A surface made of charged side chains and glycine-rich loop poses an awkward chemical problem: there is little greasy area to bury, and every polar group a binder covers must give up its water. The target here, a RidA family protein from unclassified Candidatus Bathyarchaeota, presents such a surface to a 94-residue helical minibinder.

Target sequence: MSRKVIAPGDLISGAVVVGNLVFTAGMTGGSGDTETQIRNTFKRLKEVLEKAGTSLENVVKATVYLKDLSDREKYLNKIWKEMFPKNPPARTCIEVGLAGDTRVEIEMVAVIPEK

Starting binder sequence: ETARELMERIRRLMKRYGMEDDFMMIEQYLDMDESELETEREIVEDMYEDYERELERGDDKNRRRIYQILEIIEVILRLIEALLEELRRRRRSR

Folding the sequences together gives this model.
């Protein structure tokens, strides 16, 4: 089964497609308060998913990396409900070290729907 | 100034300030379409505004770092504009 690269970079591709599955890179949202970073992370994820032929509604797995796990209750869950109002993906959310001013990083697995 | 010249200037600034890992996303900009680049411009403009507000708060220990970041961001914004103009020019010539 061949692989297709989306938004290739020198070290990291924005996403890789294998069959009908899309695996995104971990995306961040620049700087700002945590809510701003989460919303900008979703903007980047939406763009790469659309370029791969899918959308947020087809996401089946998400992994969230937070600098501070308390941000899950304070900011993430509200935005998550806005972005995934129906049939949310399986989610893992953990606290880890992130570079610089980064508060959040998210990667996703989505399905490309059949025509 | 061409997109290539702007990219090289950003790389030099990142190396000079020890920030090579901070702005790695710019290496993907050459492959982006108009919608992606407009989204990046919005994000980078938000970053610029956030850092400007931080300078107004007057934390002397961070001022030099913030000025270095703002210098890089200004060139990134010019790069995005140059790339958007090139894509719009190609669309008009069809």
């Amino acid at each position: 089964m061949s692989r297709k690269v989306i938004a290739p970079g020198d070290l990291i591709s924005g996403a890789v497609v294998v069959g009908n599955l899309v695996f995104t890179a971990g995306m961040t949202g620049g700087s700002g308060d945590t809510e701003t970073q989460i919303r900008n992370t979703f903007k980047r994820l939406k763009e790469v998913l659309e370029k791969a032929g899918t959308s947020l509604e087809n996401v089946v797995k998400a992994t969230v990396y937070l600098k501070d796990l308390s941000d899950r209750e304070k900011y993430l869950n509200k935005i998550w409900k806005e972005m995934f109002p129906k049939n949310p993906p399986a989610r893992t959310c953990i606290e880890v070290g992130l570079a610089g001013d980064t508060r959040v990083e998210i990667e996703m697995v989505a399905v490309i729907p059949e025509k | 100034e061409t997109a290539r010249e702007l990219m090289e200037r950003i790389r030099r600034l990142m190396k000079r300030y020890g920030m090579e890992d901070d702005f790695m996303m710019i290496e993907q900009y050459l492959d982006m379409d108009e919608s992606e680049l407009e989204t990046e411009r919005e994000i980078v403009e938000d970053m610029y505004e956030d850092y400007e507000r931080e300078l107004e708060r007057g934390d002397d220990k961070n001022r030099r770092r913030i000025y270095q970041i703002l210098e890089i961001i200004e060139v990134i914004l010019r790069l995005i504009e140059a790339l958007l103009e090139e894509l719009r020019r190609r669309r008009r010539s069809r």

The target's site comprises a loop, G29 to D33, and the helical residues T36, N40, K43, R44, E47 and K51. The binder initially lays its third helix along it, while residues around its second helix reach the target's P8, L11 and I12. All structures and outcomes here come from a prediction model, not from experiments. Mutations are always in the binder, and each mutant is compared with the parent sequence, the best design up to that point.

With M24→L + S35→M, predicted binding is reduced. The model no longer places the binder with confidence. Loop residue M24 rests on the target's L11 in the parent, and S35 hydrogen-bonds to the target's E47. Methionine has no hydroxyl to replace that bond, though either mutation could be responsible.

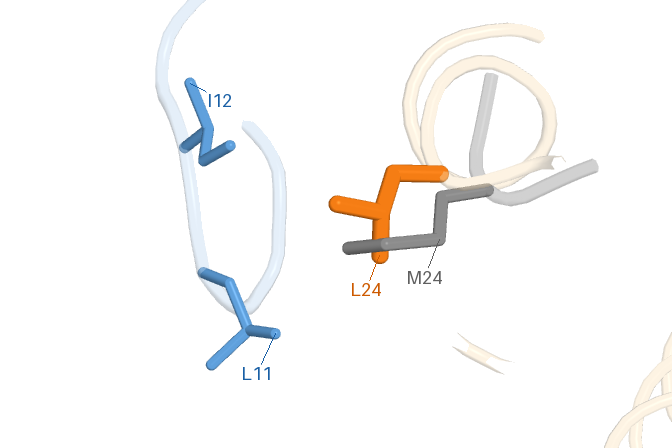
M24→L beside the target's L11 and I12, with the old side chain gray, the new one orange and target residues blue. Only one of the repeated predictions is pictured each time, with dashes for its possible hydrogen bonds; the description keeps to bonds found in a majority of the models.

The mutant D31→V + M32→Y + E40→R is less likely to bind, by the model. Its position on the target becomes uncertain. The parent's D31 contacts the target's P8 and K51, M32 grazes K51, and E40 forms a salt bridge with the target's R44. Facing arginine with arginine is a plausible cost, but it is not tested alone.

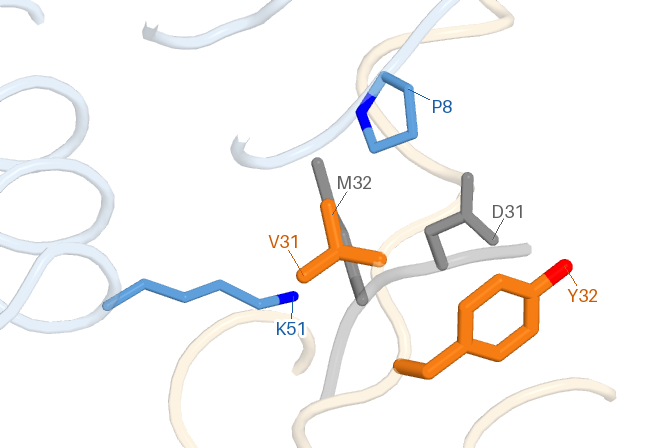
D31→V and M32→Y near the target's P8 and K51, overlaid on the parent's pose.

R4→E leaves predicted binding essentially unchanged. Neither side chain at this first-helix position makes a lasting target contact, which probably explains why a charge reversal passes unnoticed.

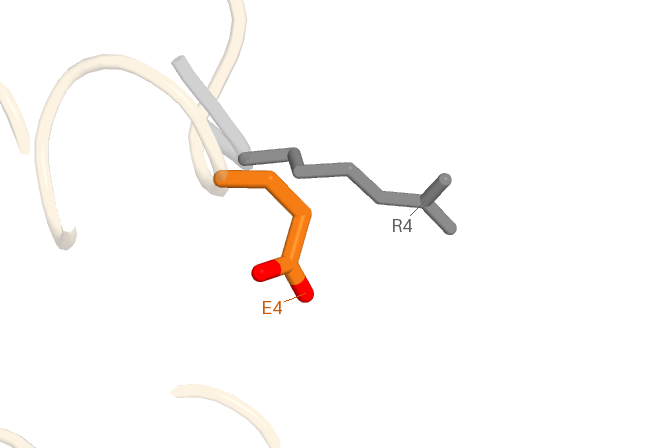
R4→E, with no target residue close enough to draw.

For E40→T, predicted affinity falls. No reliable binding geometry remains. Threonine is short and neutral, so it cannot reproduce the salt bridge to the target's R44, and this single mutation suggests that the pairing helps anchor the third helix.

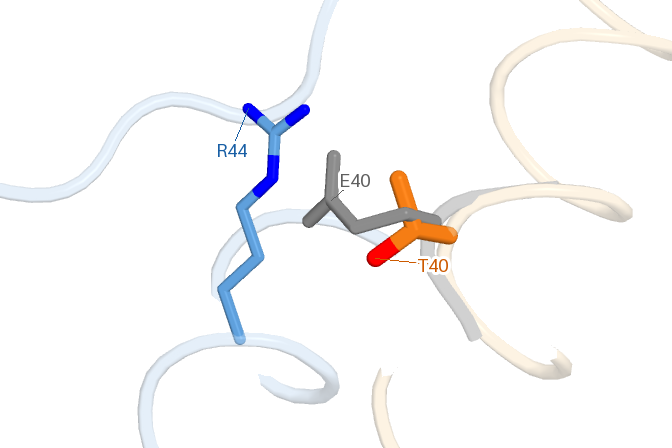
E40→T near the target's R44, overlaid on the parent's pose.

With M25→E + I69→T, predicted binding is improved. Where M25 only brushes the target's R44, E25 lies against G9, D10 and L11 and hydrogen-bonds to the backbone of D10, L11 and I12. Carboxylates are good acceptors for exposed backbone NH groups. The binder's Q28 and D31 also gain bonds to the target's A7 backbone. Position 69 stays off the interface, making E25 the likelier contributor, though the two are not separated. Both mutations enter the parent sequence.

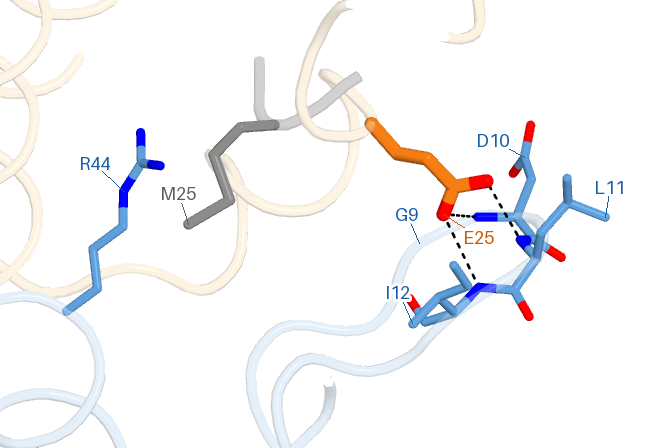
M25→E with the target's G9, D10, L11, I12 and R44.

Predicted affinity rises with E36→A. The glutamate, on the third helix, packs against the target's E47 and K51 and forms a salt bridge with K51. Alanine gives up that bridge but still touches E47, now with a backbone hydrogen bond. Removing an acid from beside another acid apparently outweighs the lost charge pair. A36 is carried forward.

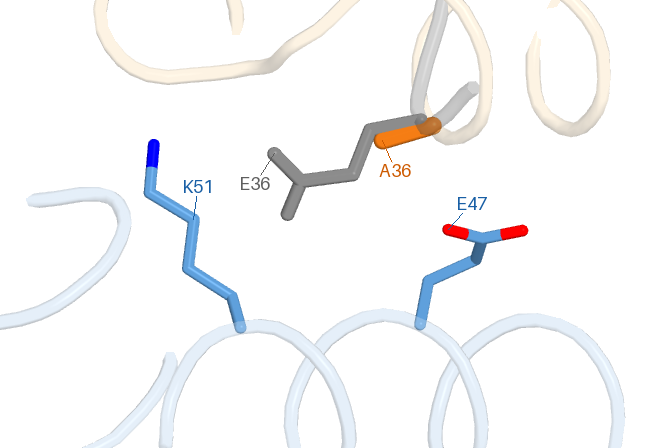
E36→A beside the target's E47 and K51.

Y29→F + D46→N + D50→S makes the binder more likely to bind, by the model. D46 hardly reaches the target's N40, whereas N46, an amide that can both donate and accept, hydrogen-bonds to it. Position 50 trades bonds to the target's S31 and G32 for bonds to its D33 and packing on T36; a hydroxyl should suit that acidic neighbor better than a carboxylate. Position 29 has no steady contact either way.

The binder also shifts: its own D33 gains a salt bridge to the target's K51, while E25 loses the target's G9 and D10. Credit cannot be divided, and all three mutations join the parent sequence.

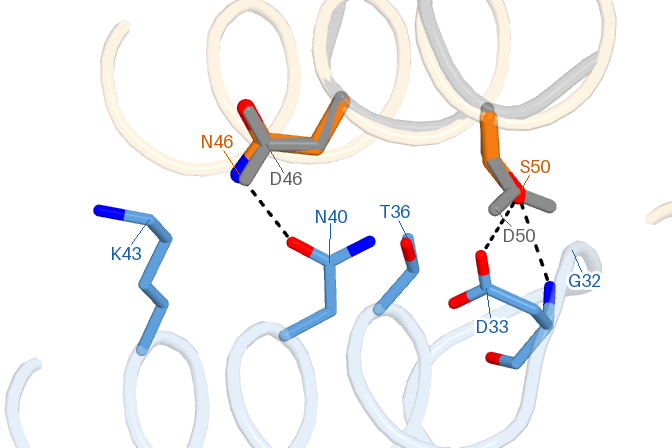
D50→S and D46→N with the target's G32, D33, T36, N40 and K43, the old binder overlaid on the new pose.

Predicted binding is about the same for Y51→N + E86→R. Asparagine preserves the tyrosine's hydrogen bond to the target's S31, so the ring seems dispensable, and position 86 is off the interface. Other contacts are exchanged without net benefit, and the parent stays.

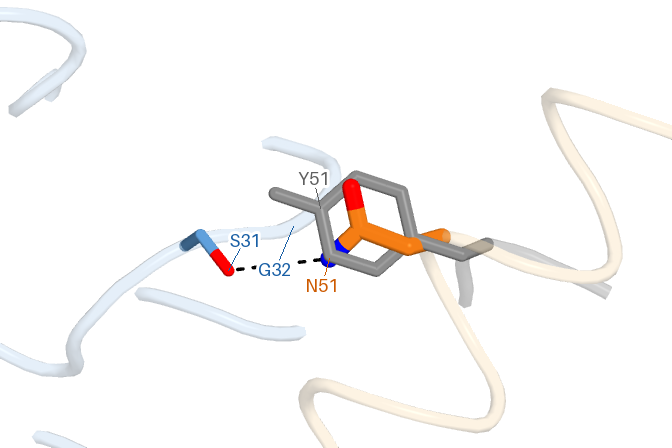
Y51→N beside the target's S31 and G32.

E54→M + L87→A also leaves predicted affinity level. M54 reaches the target's G32 and D33, which glutamate does not steadily touch, while position 87 contacts the target in neither form. Neither mutation is kept.

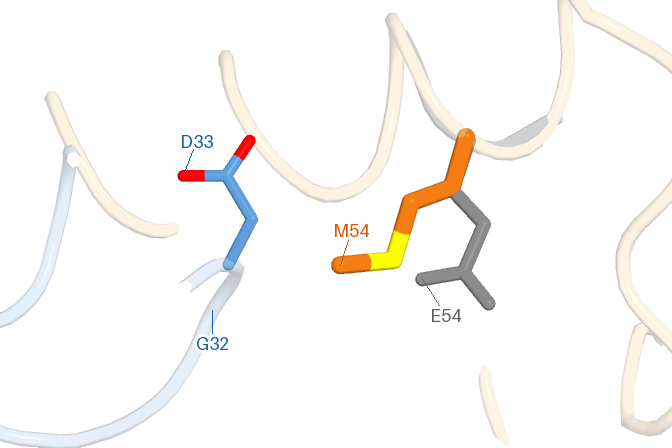
E54→M near the target's G32 and D33.

With E40→Q + R53→Y, predicted binding is sharply reduced. The model cannot settle on a placement. Both mutations remove a charge from a salt bridge: E40 pairs with the target's R44, and R53 pairs with the target's D33 while hydrogen-bonding to T36. Glutamine keeps glutamate's reach without its charge, but its share of the loss is unknown.

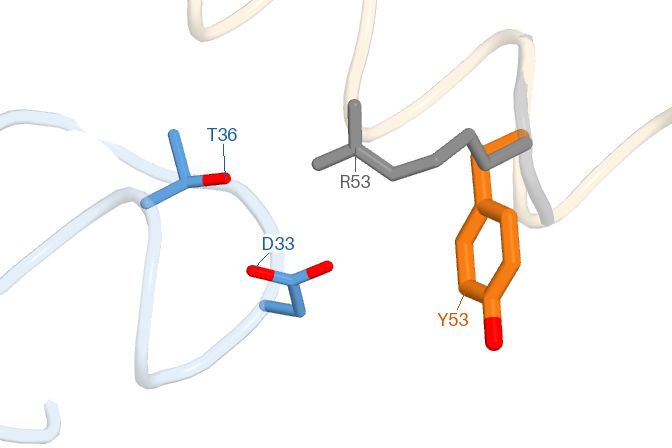
R53→Y near the target's D33 and T36, overlaid on the parent's pose.

For E54→M alone, predicted binding is unchanged. Methionine again lies on the target's G32 and D33, which probably offer too little nonpolar surface to reward it. An added contact need not add stability, and the parent keeps E54.

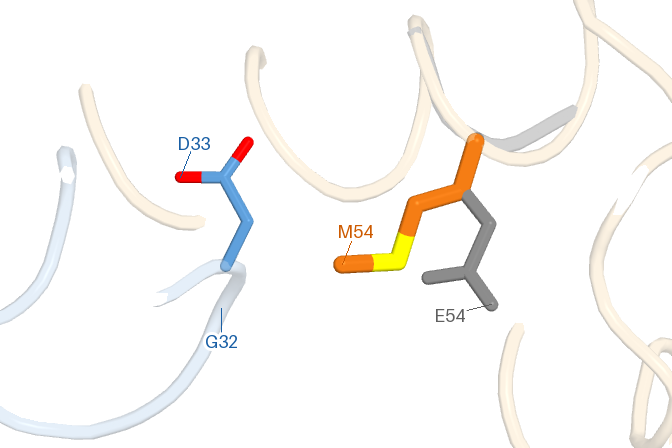
E54→M as a single mutation, with the target's G32 and D33.

Predicted affinity falls for A36→E + N46→D + M47→E. D46 exchanges the hydrogen bond to the target's N40 for a salt bridge with K43, and the new glutamate at 47 keeps methionine's packing on the target's G30 and S31 while adding hydrogen bonds to S31. These look attractive, but E36 again puts negative charge beside the target's E47. That repulsion, or the cost of stripping water from the new acids, may outweigh them.

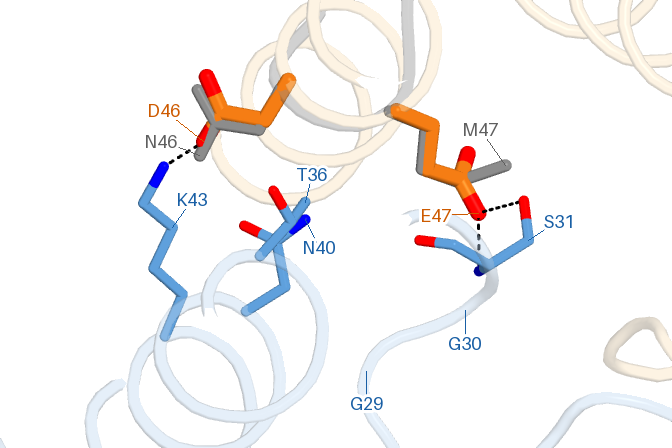
M47→E and N46→D with the target's G29, G30, S31, T36, N40 and K43.

S35→P + M47→Y is far less likely to bind, by the model. Proline loses serine's hydrogen bonds to the target's E47 and K51, and the binder's T39 loses its bond to E47 too. Tyrosine touches the target's S31 but not G30, perhaps because a rigid ring follows the loop less well than flexible methionine. Either change could matter.

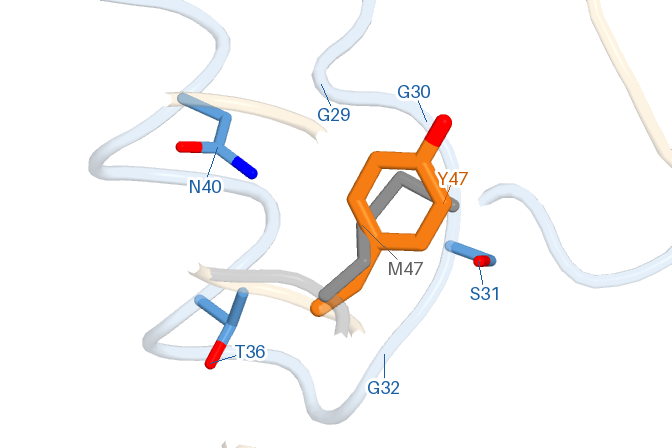
M47→Y with the target's G29 to G32, T36 and N40.

Predicted binding is greatly reduced by A36→R + I43→V + S50→L. No dependable complex emerges, so explanations rest on the parent. Arginine adds bulk where alanine sits against the target's E47; valine shortens a side chain nestled among the target's N40, K43 and R44; and leucine cannot make serine's hydrogen bonds to the target's D33.

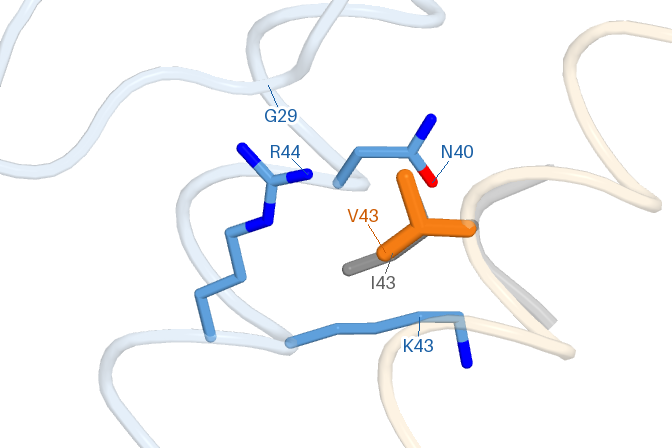
I43→V with the target's G29, N40, K43 and R44.

With A36→E + M47→Q, predicted affinity falls. Glutamine hydrogen-bonds to the target's backbone at G29 and S31 but loses methionine's packing on G30, and E36 once more crowds the target's E47 with like charge. Since the isolated E36→A favors alanine, position 36 could explain the loss, leaving glutamine's own effect unresolved.

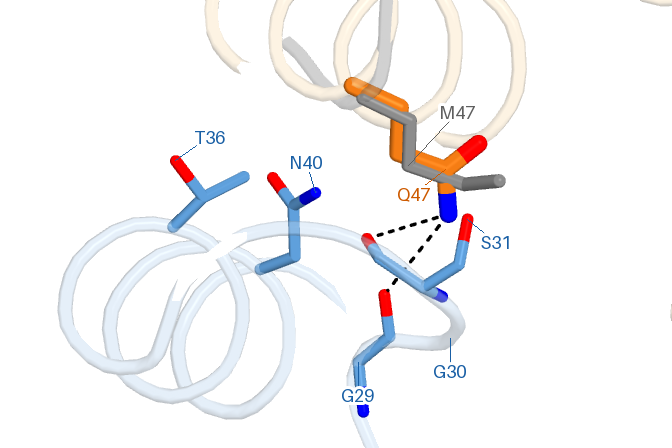
M47→Q with the target's G29, G30, S31, T36 and N40.

E42→Y lowers predicted affinity steeply. The model loses confidence in where the binder sits. In the parent, E42 both packs against the target's K43 and forms a salt bridge with it. A bulky neutral ring cannot supply that charge pairing, which suggests a second electrostatic anchor.

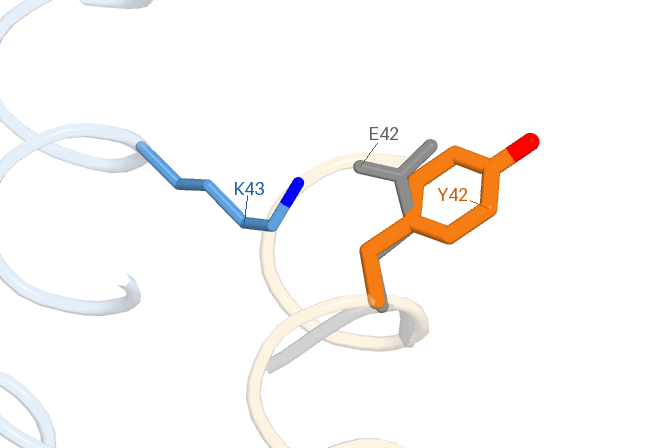
E42→Y near the target's K43, overlaid on the parent's pose.

For D33→S + E40→D, predicted binding is reduced. Serine in the binder's loop removes a like charge near the target's E47, but swaps the salt bridge to K51 for a hydrogen bond. D40 still pairs with the target's R44, while the binder's T39 loses its bond to E47. The shorter acid may pull the helix out of position, or the weaker link to K51 may be the cost.

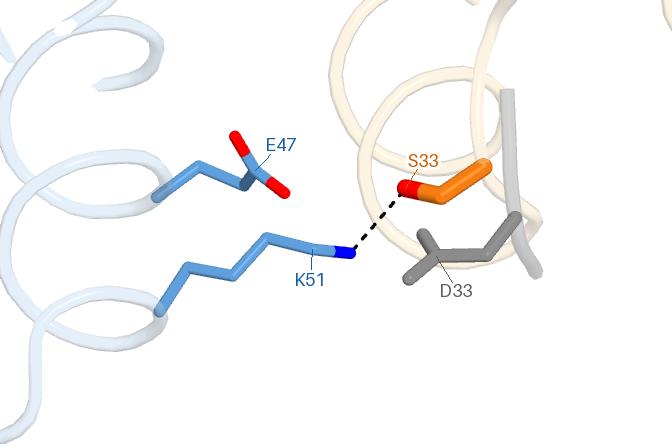
D33→S beside the target's E47 and K51.

The mutant E42→R + I43→L is much less likely to bind, by the model. Its placement is unresolved. Arginine puts positive charge opposite the target's K43, replacing a salt bridge, and leucine moves the branch point of the side chain that fits against N40, K43 and R44. Given the E42→Y result, losing the acid may suffice as an explanation.

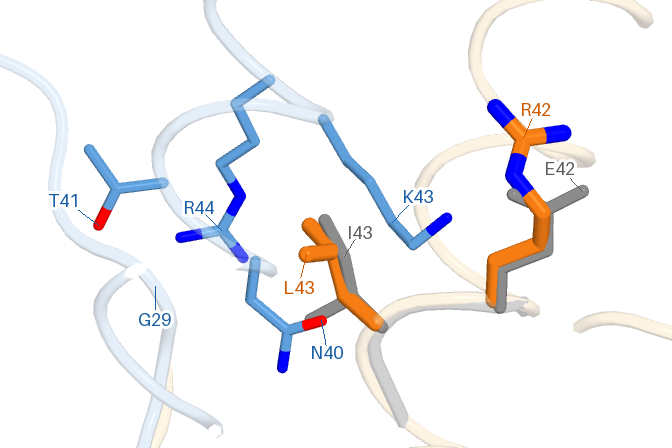
I43→L and E42→R with the target's G29, N40, T41, K43 and R44, overlaid on the parent's pose.

The best design overall carries M25→E + Y29→F + E36→A + D46→N + D50→S + I69→T. Its predicted binding is greatly improved over the start, and its interface is modelled with confidence.

Final binder sequence: ETARELMERIRRLMKRYGMEDDFMEIEQFLDMDESALETEREIVENMYESYERELERGDDKNRRRIYQTLEIIEVILRLIEALLEELRRRRRSR

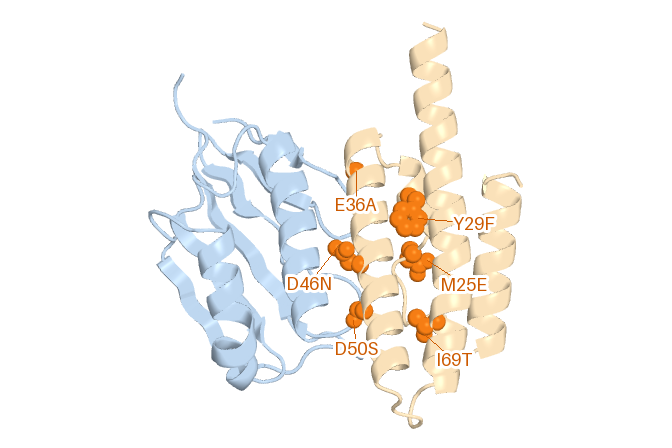
The final complex, with the target pale blue, the binder pale orange and the side chains that differ from the start as orange spheres.

For this target, the predictions favor a helix that answers the charges along the site. The clearest preferences, each backed by a single mutation, are glutamate at binder positions 40 and 42, facing the target's R44 and K43, and a small neutral residue at 36, beside the target's E47.

The remaining preferences rest on combined mutations. The binder's S35 and D33 engage the target's K51, with S35 and T39 offering hydroxyls to E47. I43 and M47 supply nonpolar packing against the target's helix and glycine-rich loop, respectively. N46 bonds to the target's N40, S50 and R53 address its D33 and T36, and position 51 can reach its S31 with either tyrosine or asparagine. Outside this site, E25 arrives with a predicted gain, although some of its contacts later disappear.

The predictions argue against neutralizing or reversing the acids at 40 and 42, returning an acid to 36, or replacing the serines at 35 and 50 with nonpolar residues. Extra contacts alone, such as methionine's at 54, bring no predicted benefit.